Our target was a YolD-like family protein from Paenibacillaceae.

Target sequence: MKMMNVAKRPERDESDLEELGDKLGEAKHERSEMLLTVWGKSEVIRGRIVELDANTRKVHVTQFGGEMVKIPFMDIMRAENSGA

Starting nanobody: EVQLVESGGGLVQPGGSLTLSCAASGFTSDIVFMAWYRQAPGKKRELVAFIIGKDFQIYMDSVKGRFTISRDNAKNSVYLQMNSLRAEDTAVYYCAAKRRGGGYYSWGQGTLVTVSS

In silico complex, binder last:
């Protein structure tokens, strides 16, 4: 069923998806804190990548304070290391 | 160094199926990202699908629902199951792998898939 009231996510550029996959895989391995820009959210998500869940295709992120959020991989528009 | 060898390409009719294989050898413990790319005549190489770690798969829209990428770590291999093939899927398919922290992809030599009546 088509979602009639939600704007479509922008088409994803191949090089952006490749870069995202590389960054999130590395971040999970290194347990790096990331800043994630997520489609449909006004706030950047800051946290550590704890899992890439193959069943749901969501990235599990533990934020400061221990809260876990689960974000569809395809909704992550940009990922940056937070070390600045 | 990682070496990649693709196999399984061939001639297939529209609507048909084909399984591509990619065997990795050498130092494979650093590989965190593996992908299939394809290049049709006269076109740039394009991403088809990738897998992060053991089982996290992402597909480009052009192949979503028709192709399945998988990885067998015991055999150091990645596979691409291609179903419902169309003429536009005709291309040389390349396996690629990226080592942790690297700026380089390792690439195979490619395997030709031709979808034609």
């Amino acid at each position: 069923m088509k979602m009639m009231n939600v704007a479509k996510r922008p088409e994803r550029d191949e090089s952006d998806l490749e870069e995202l996959g590389d960054k999130l895989g590395e971040a999970k391995h290194e347990r790096s804190e990331m800043l994630l820009t997520v489609w449909g959210k006004s706030e950047v998500i800051r946290g550590r990548i704890v899992e890439l869940d193959a069943n749901t295709r969501k990235v599990h992120v533990t934020q400061f304070g221990g809260e876990m959020v689960k974000i569809p991989f395809m909704d992550i528009m940009r990922a940056e290391n937070s070390g600045a | 160094e990682v070496q990649l060898v693709e196999s399984g390409g061939g001639l297939v009719q529209p609507g048909g199926s084909l399984t591509l294989s990619c065997a990795a050898s050498g130092f494979t413990s650093d590989i965190v990202f593996m992908a299939w790319y394809r290049q049709a005549p006269g076109k740039k190489r394009e991403l088809v699908a990738f897998i992060i770690g053991k089982d996290f798969q992402i597909y480009m829209d052009s192949v979503k629902g028709r192709f399945t990428i998988s990885r067998d770590n015991a055999k150091n291999s990645v596979y691409l199951q291609m179903n419902s093939l169309r003429a536009e899927d005709t291309a040389v398919y390349y396996c690629a792998a990226k080592r942790r922290g690297g700026g380089y992809y390792s690439w195979g030599q490619g395997t030709l898939v031709t979808v034609s009546s």

None of these binders was made or tested, and both the structures and the effects on binding are predictions.

We began with Y59E, in the binder's CDR2, where the tyrosine only grazed target R57. On this prediction, the replacement would make binding about the same, so the starting design remained our reference, the best so far. The glutamate formed a salt bridge with R57, perhaps too exposed to water to be worth much.

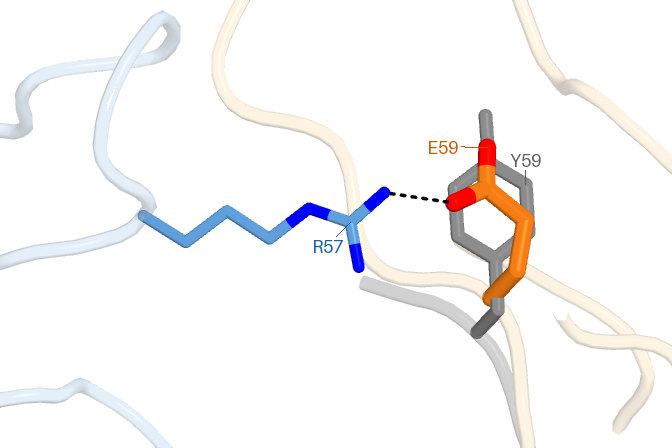
Y59E is shown with the old side chain in gray, the new one in orange and target R57 in blue. In every panel, a dashed line is a polar contact in that particular model; the text counts only contacts that most of the models share.

Next came R100Y, in CDR3. The arginine had packed against target H29, hydrogen-bonded to it and made a salt bridge with target E30. Here predicted binding improved greatly, and this design became the reference. The tyrosine lay against target E26, H29 and E30 and hydrogen-bonded to E30, while binder V32 and F33 gained contacts. A ring probably suited this helical surface better than a flexible charged chain.

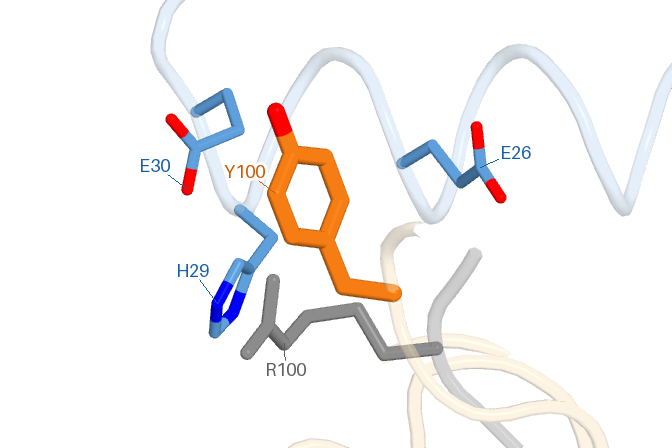
R100Y is shown with target E26, H29 and E30.

K98V, also in CDR3, replaced a lysine that rested on target D22 and formed salt bridges with D22 and E26. It rendered the binder far less potent at binding in the model, and was dropped. No reliable bound arrangement emerged, so I can only infer that this acidic patch needed the lysine's charge or reach.

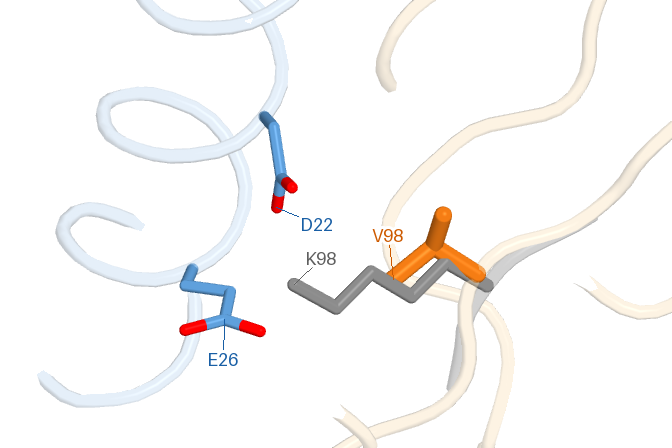
K98V is laid onto the earlier design's pose, with target D22 and E26.

Back in CDR2, I58L altered a residue that sat against target F73. In our computational screen, it was predicted to weaken binding, so isoleucine stayed. Leucine still met F73, although binder V32 lost its contact with target E26. Side-chain shape may have mattered, but the contacts gave no clear explanation.

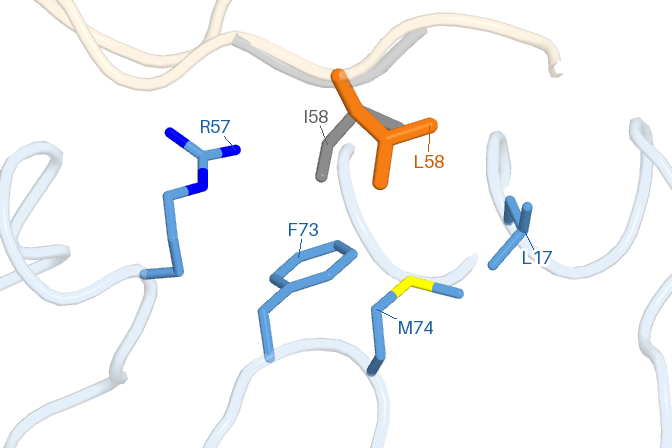
I58L is shown with target L17, R57, F73 and M74.

The following step was D55L, at a CDR2 aspartate that just brushed target L52 and A54. In silico, it was expected to lower affinity sharply, and the reference stood. The leucine made only glancing contact with A54, and nothing in the contacts accounted for so large a loss.

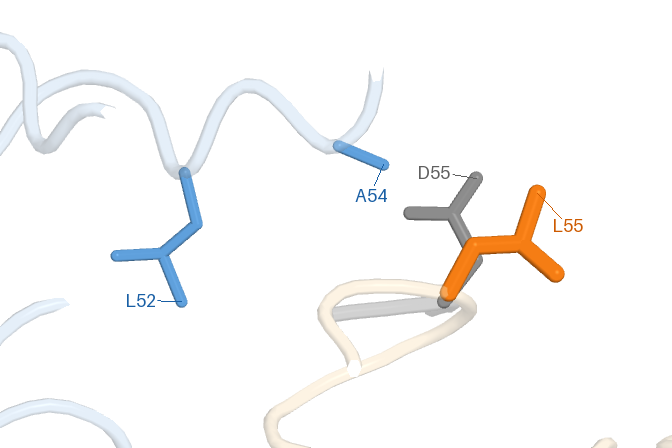
D55L is shown with target L52 and A54.

In CDR1, D30Y replaced an aspartate that scarcely reached target H29. The model said this weakened the interface, so it was set aside. The tyrosine did pack against H29, while binder V32 came away from target E26. Accommodating the ring may have disturbed the loop.

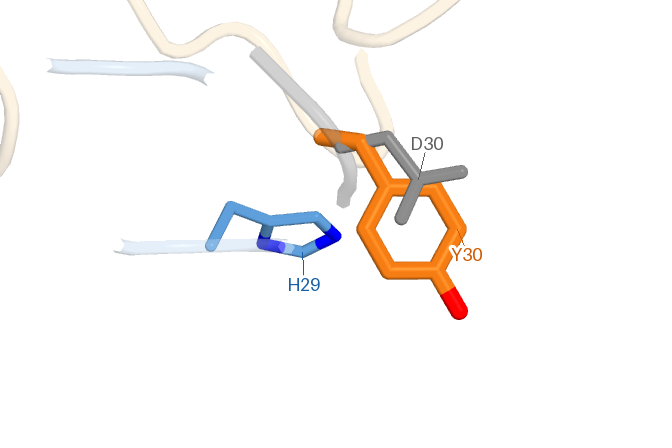
D30Y is shown with target H29.

Further along CDR1, F33L replaced a ring lying on target G21 and D22. On this prediction, binding would be stronger, and L33 joined Y100 in the reference. Leucine kept the D22 contact, while binder F50 gained packing on target E18 and binder I52 on target F73. Binder K98 traded target E26 for E18, which lost its hydrogen bond from binder Y37. A smaller side chain plausibly let its neighbours settle better.

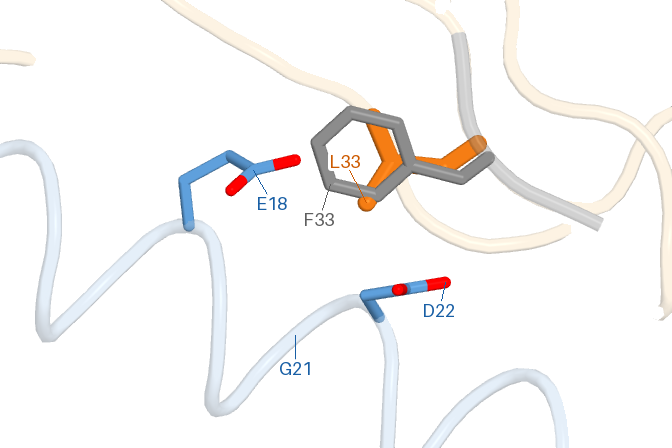
F33L is shown with target E18, G21 and D22.

L33V then shortened that leucine, which had been resting on target D22. The computed consequence was that binding worsened, and leucine was kept. Valine hardly reached target G21 and D22. The surrounding polar contacts reshuffled, with some gained but with hydrogen bonds lost from binder G101 to target E26 and from binder Y105 to target E18. Valine was probably too short to fill the space.

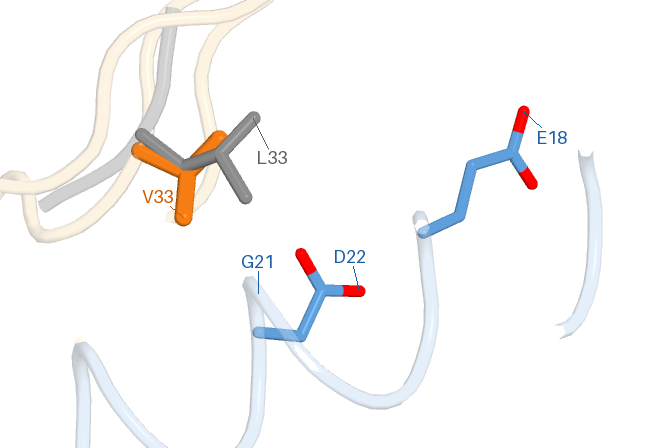
L33V is shown with target E18, G21 and D22.

Y105G removed a CDR3 side chain that both packed against target E18 and hydrogen-bonded to it. This left the binder less potent in predicted binding, and it was not carried forward. Glycine made no lasting contact with the target. New contacts from binder Y37 and F50 apparently could not make up for the missing ring, or for a more flexible loop.

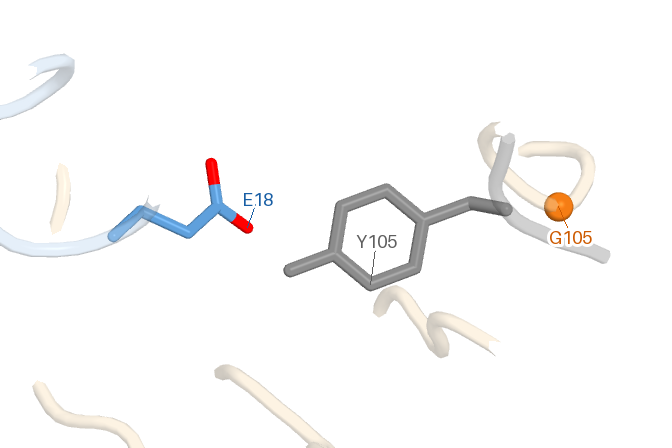
Y105G is shown with target E18.

Then we came to I52M, in CDR2, where the isoleucine touched target G21, L52 and F73. Our screen predicted much weaker binding, and the reference was unchanged. Methionine kept G21 and L52 but lost F73, which binder F50 picked up. The compact, branched isoleucine probably fitted this nonpolar patch better than a longer, more mobile chain.

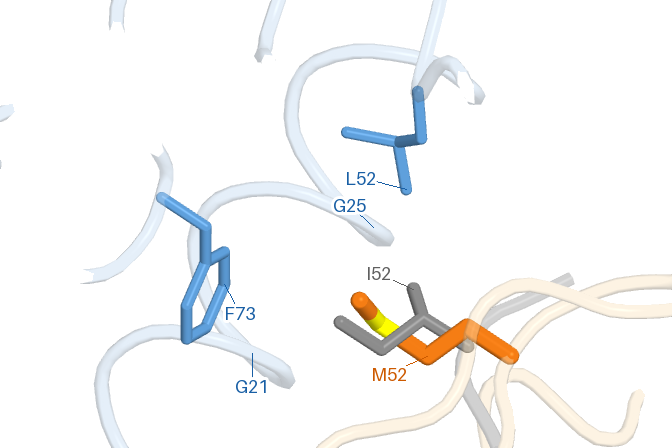
I52M is shown with target G21, G25, L52 and F73.

V32K changed a CDR1 valine that only skimmed target G25 and E26. In silico, it was expected to raise affinity, and K32 entered the reference alongside L33 and Y100. The lysine lay along G25 and E26 and formed salt bridges with target D22 and E26. Its reach and complementary charge seemingly outweighed the packing lost between binder I52 and target F73, and between binder Y100 and target E26.

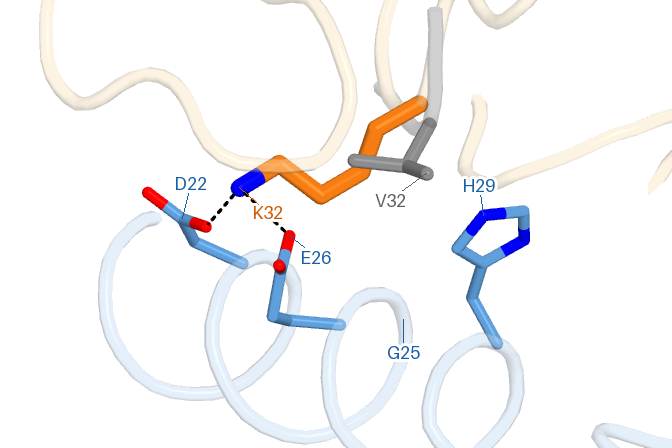
V32K is shown with target D22, G25, E26 and H29.

Now consider F56I, in CDR2, where the phenylalanine contacted target L52, D53, A54, R57 and F73. The model said the interface was greatly weakened, so phenylalanine stayed. Isoleucine held on to L52, R57 and F73 but lost D53 and A54, and binder D55 ended up near the like charge of target E51. The smaller side chain apparently could not span the patch.

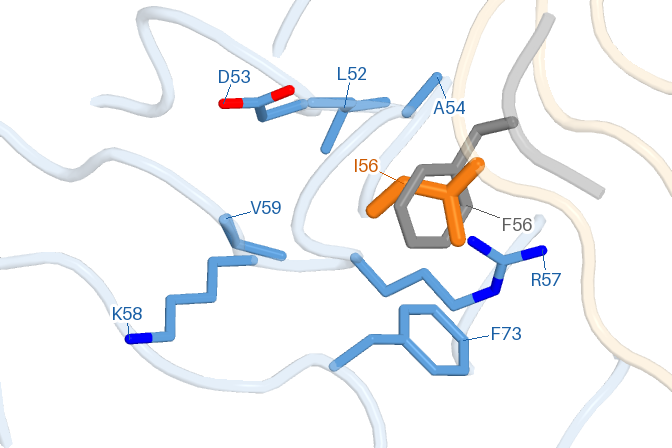
F56I is shown with target L52, D53, A54, R57 and F73.

Y105F took the hydroxyl off the CDR3 tyrosine that leaned on target E18 and hydrogen-bonded to it. On this prediction, binding would be little different, and the reference kept its tyrosine. Phenylalanine preserved the packing without the hydrogen bond. Set beside the glycine result, this suggested that the ring mattered more than the hydroxyl.

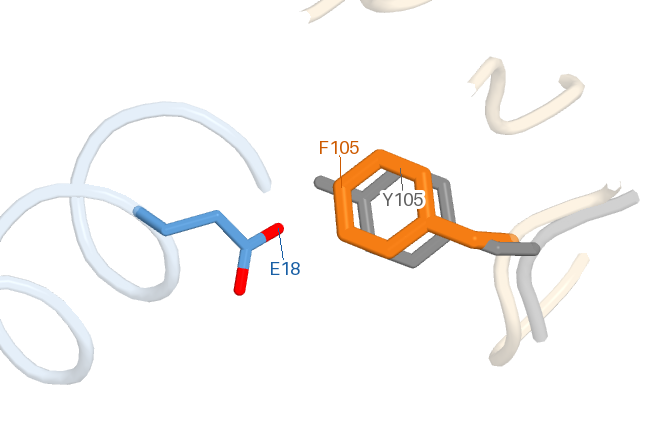
Y105F is shown with target E18.

With F50R, the residue replaced was a CDR2 phenylalanine lying against target L17 and E18. In consequence, modelled binding worsened severely, and the replacement was discarded. Arginine packed against E18, formed a salt bridge with it and hydrogen-bonded to its backbone, but gave up L17. Binder L47 also lost its backbone hydrogen bond to target E14. The new polar contacts probably did not repay the cost of putting a charge in a partly nonpolar site.

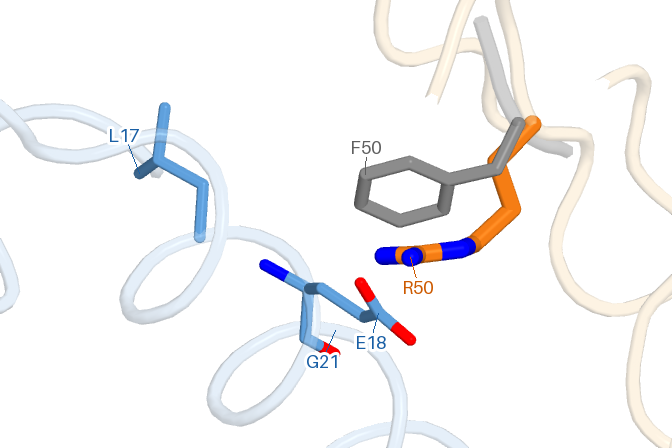
F50R is shown with target L17, E18 and G21.

D30H returned to the CDR1 aspartate at the fringe of target H29. It rendered the binder neither clearly more nor less potent in predicted binding, and was not adopted. Histidine likewise only grazed H29. The negative charge thus seemed dispensable, which pointed to bulk as tyrosine's earlier problem.

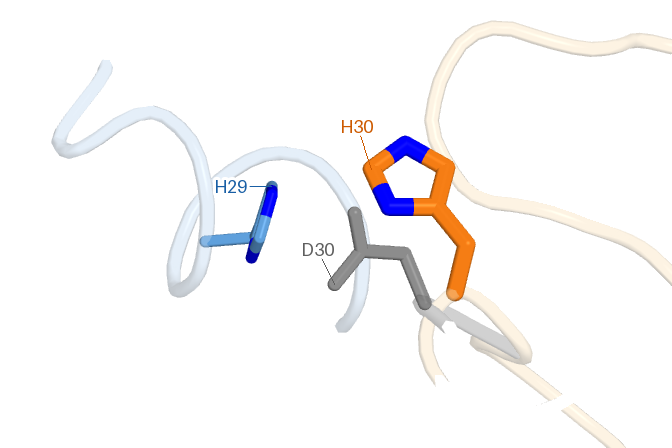
D30H is shown with target H29.

F56V revisited the CDR2 ring that covered target L52, D53, A54, R57 and F73. In our screen, it was predicted to weaken binding greatly, and the reference stood. Valine retained L52, D53 and A54 but lost R57 and F73. Isoleucine and valine had each covered only part of the surface, which argued that the ring's breadth was needed.

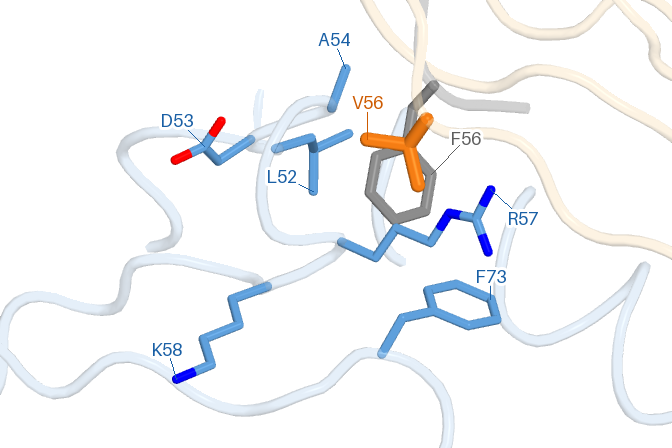
F56V is shown with target L52, D53, A54, R57 and F73.

L33Q put an amide in place of the CDR1 leucine that sat on target D22. In silico, affinity was expected to change little, so leucine remained. Glutamine kept that packing and added hydrogen bonds to target E18 and the D22 backbone. Those bonds may only have replaced ones to water, and size seemed to count for more here than polarity.

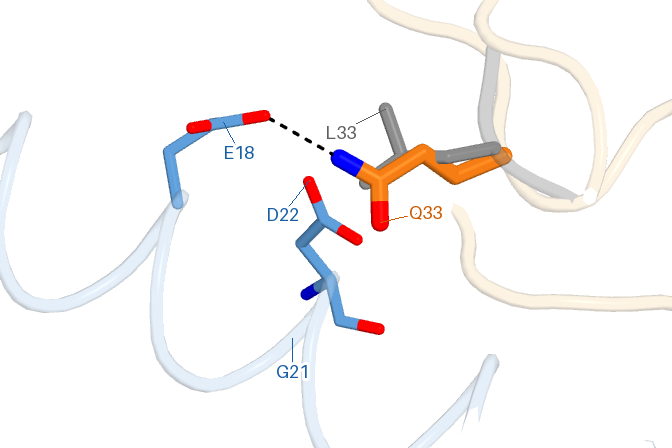
L33Q is shown with target E18, G21 and D22.

D55I changed the CDR2 aspartate that lightly touched target L52 and A54. The model said the interface was left about as strong as before, and the aspartate stayed. Isoleucine settled against A54 for no net benefit. Since it also removed the charge, charge loss alone could not explain leucine's poor showing at this position.

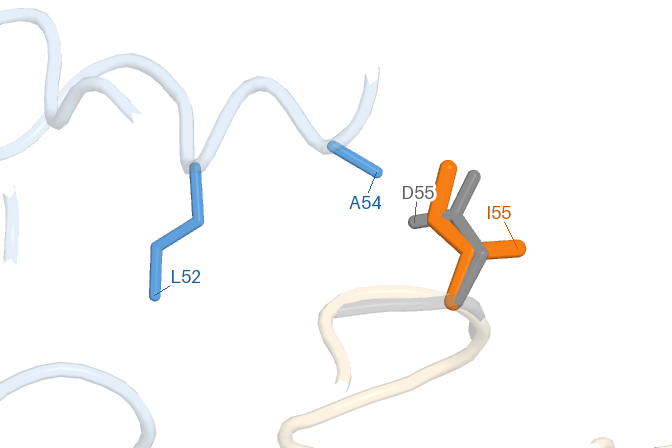
D55I is shown with target L52 and A54.

F50L exchanged the CDR2 ring on target L17 and E18 for an aliphatic side chain. On this prediction, binding would be much the same, and the reference held. Leucine packed only against E18. Losing L17 was therefore tolerable, so arginine had more likely suffered from its charge or length.

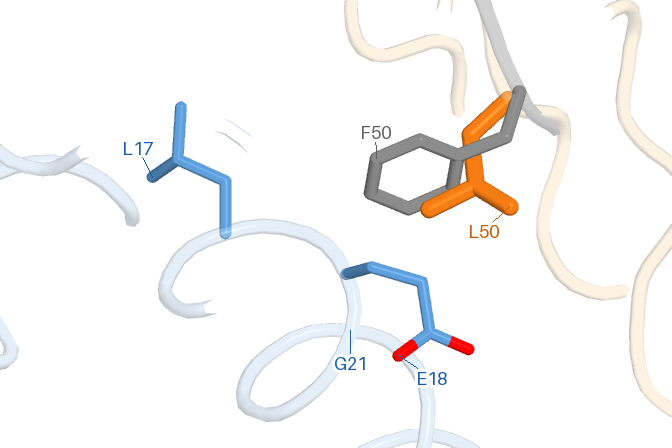
F50L is shown with target L17, E18 and G21.

The best design overall carried V32K, F33L and R100Y. It was predicted to bind far better than the start, with a confidently modelled interface.

Final sequence: EVQLVESGGGLVQPGGSLTLSCAASGFTSDIKLMAWYRQAPGKKRELVAFIIGKDFQIYMDSVKGRFTISRDNAKNSVYLQMNSLRAEDTAVYYCAAKRYGGGYYSWGQGTLVTVSS

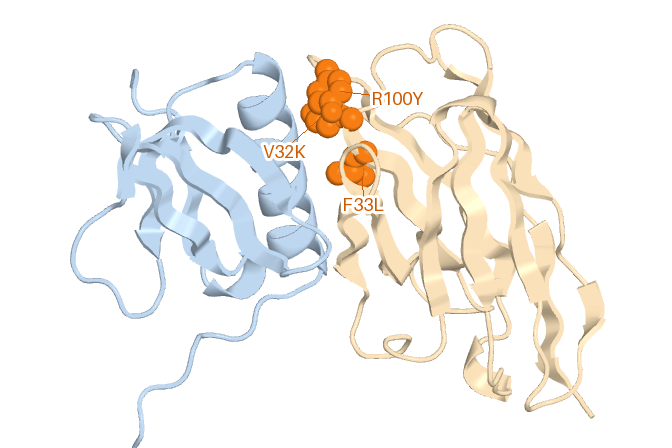
The whole final complex is shown with the target in pale blue, the binder in pale orange and the side chains that differ from the start as orange spheres.

So what did this target want from a binder? Along its acidic helical face, at E18, D22 and E26, the predictions favored lysines at binder positions 32 and 98. They favored tyrosine at binder position 100, against target H29, and an aromatic ring at 105, against target E18, with the hydroxyl optional. Binder position 33 did best with a medium-sized side chain, leucine or glutamine, over either phenylalanine or valine.

Around target L52 and F73, the predictions favored nonpolar residues of particular shapes in the binder: a broad phenylalanine at 56, and isoleucines at 52 and 58. Binder position 50 accepted phenylalanine or leucine.

What they disfavored was shrinking binder F56, stripping the ring from 105, or placing valine at 98, methionine at 52, leucine at 58 or arginine at 50. At the rim, binder positions 30, 55 and 59 offered no gain from the replacements tried, and tyrosine at 30 and especially leucine at 55 were costly. An added salt bridge or hydrogen bond was no guarantee of stronger predicted binding, which seemed to depend just as much on how the side chain fitted its place.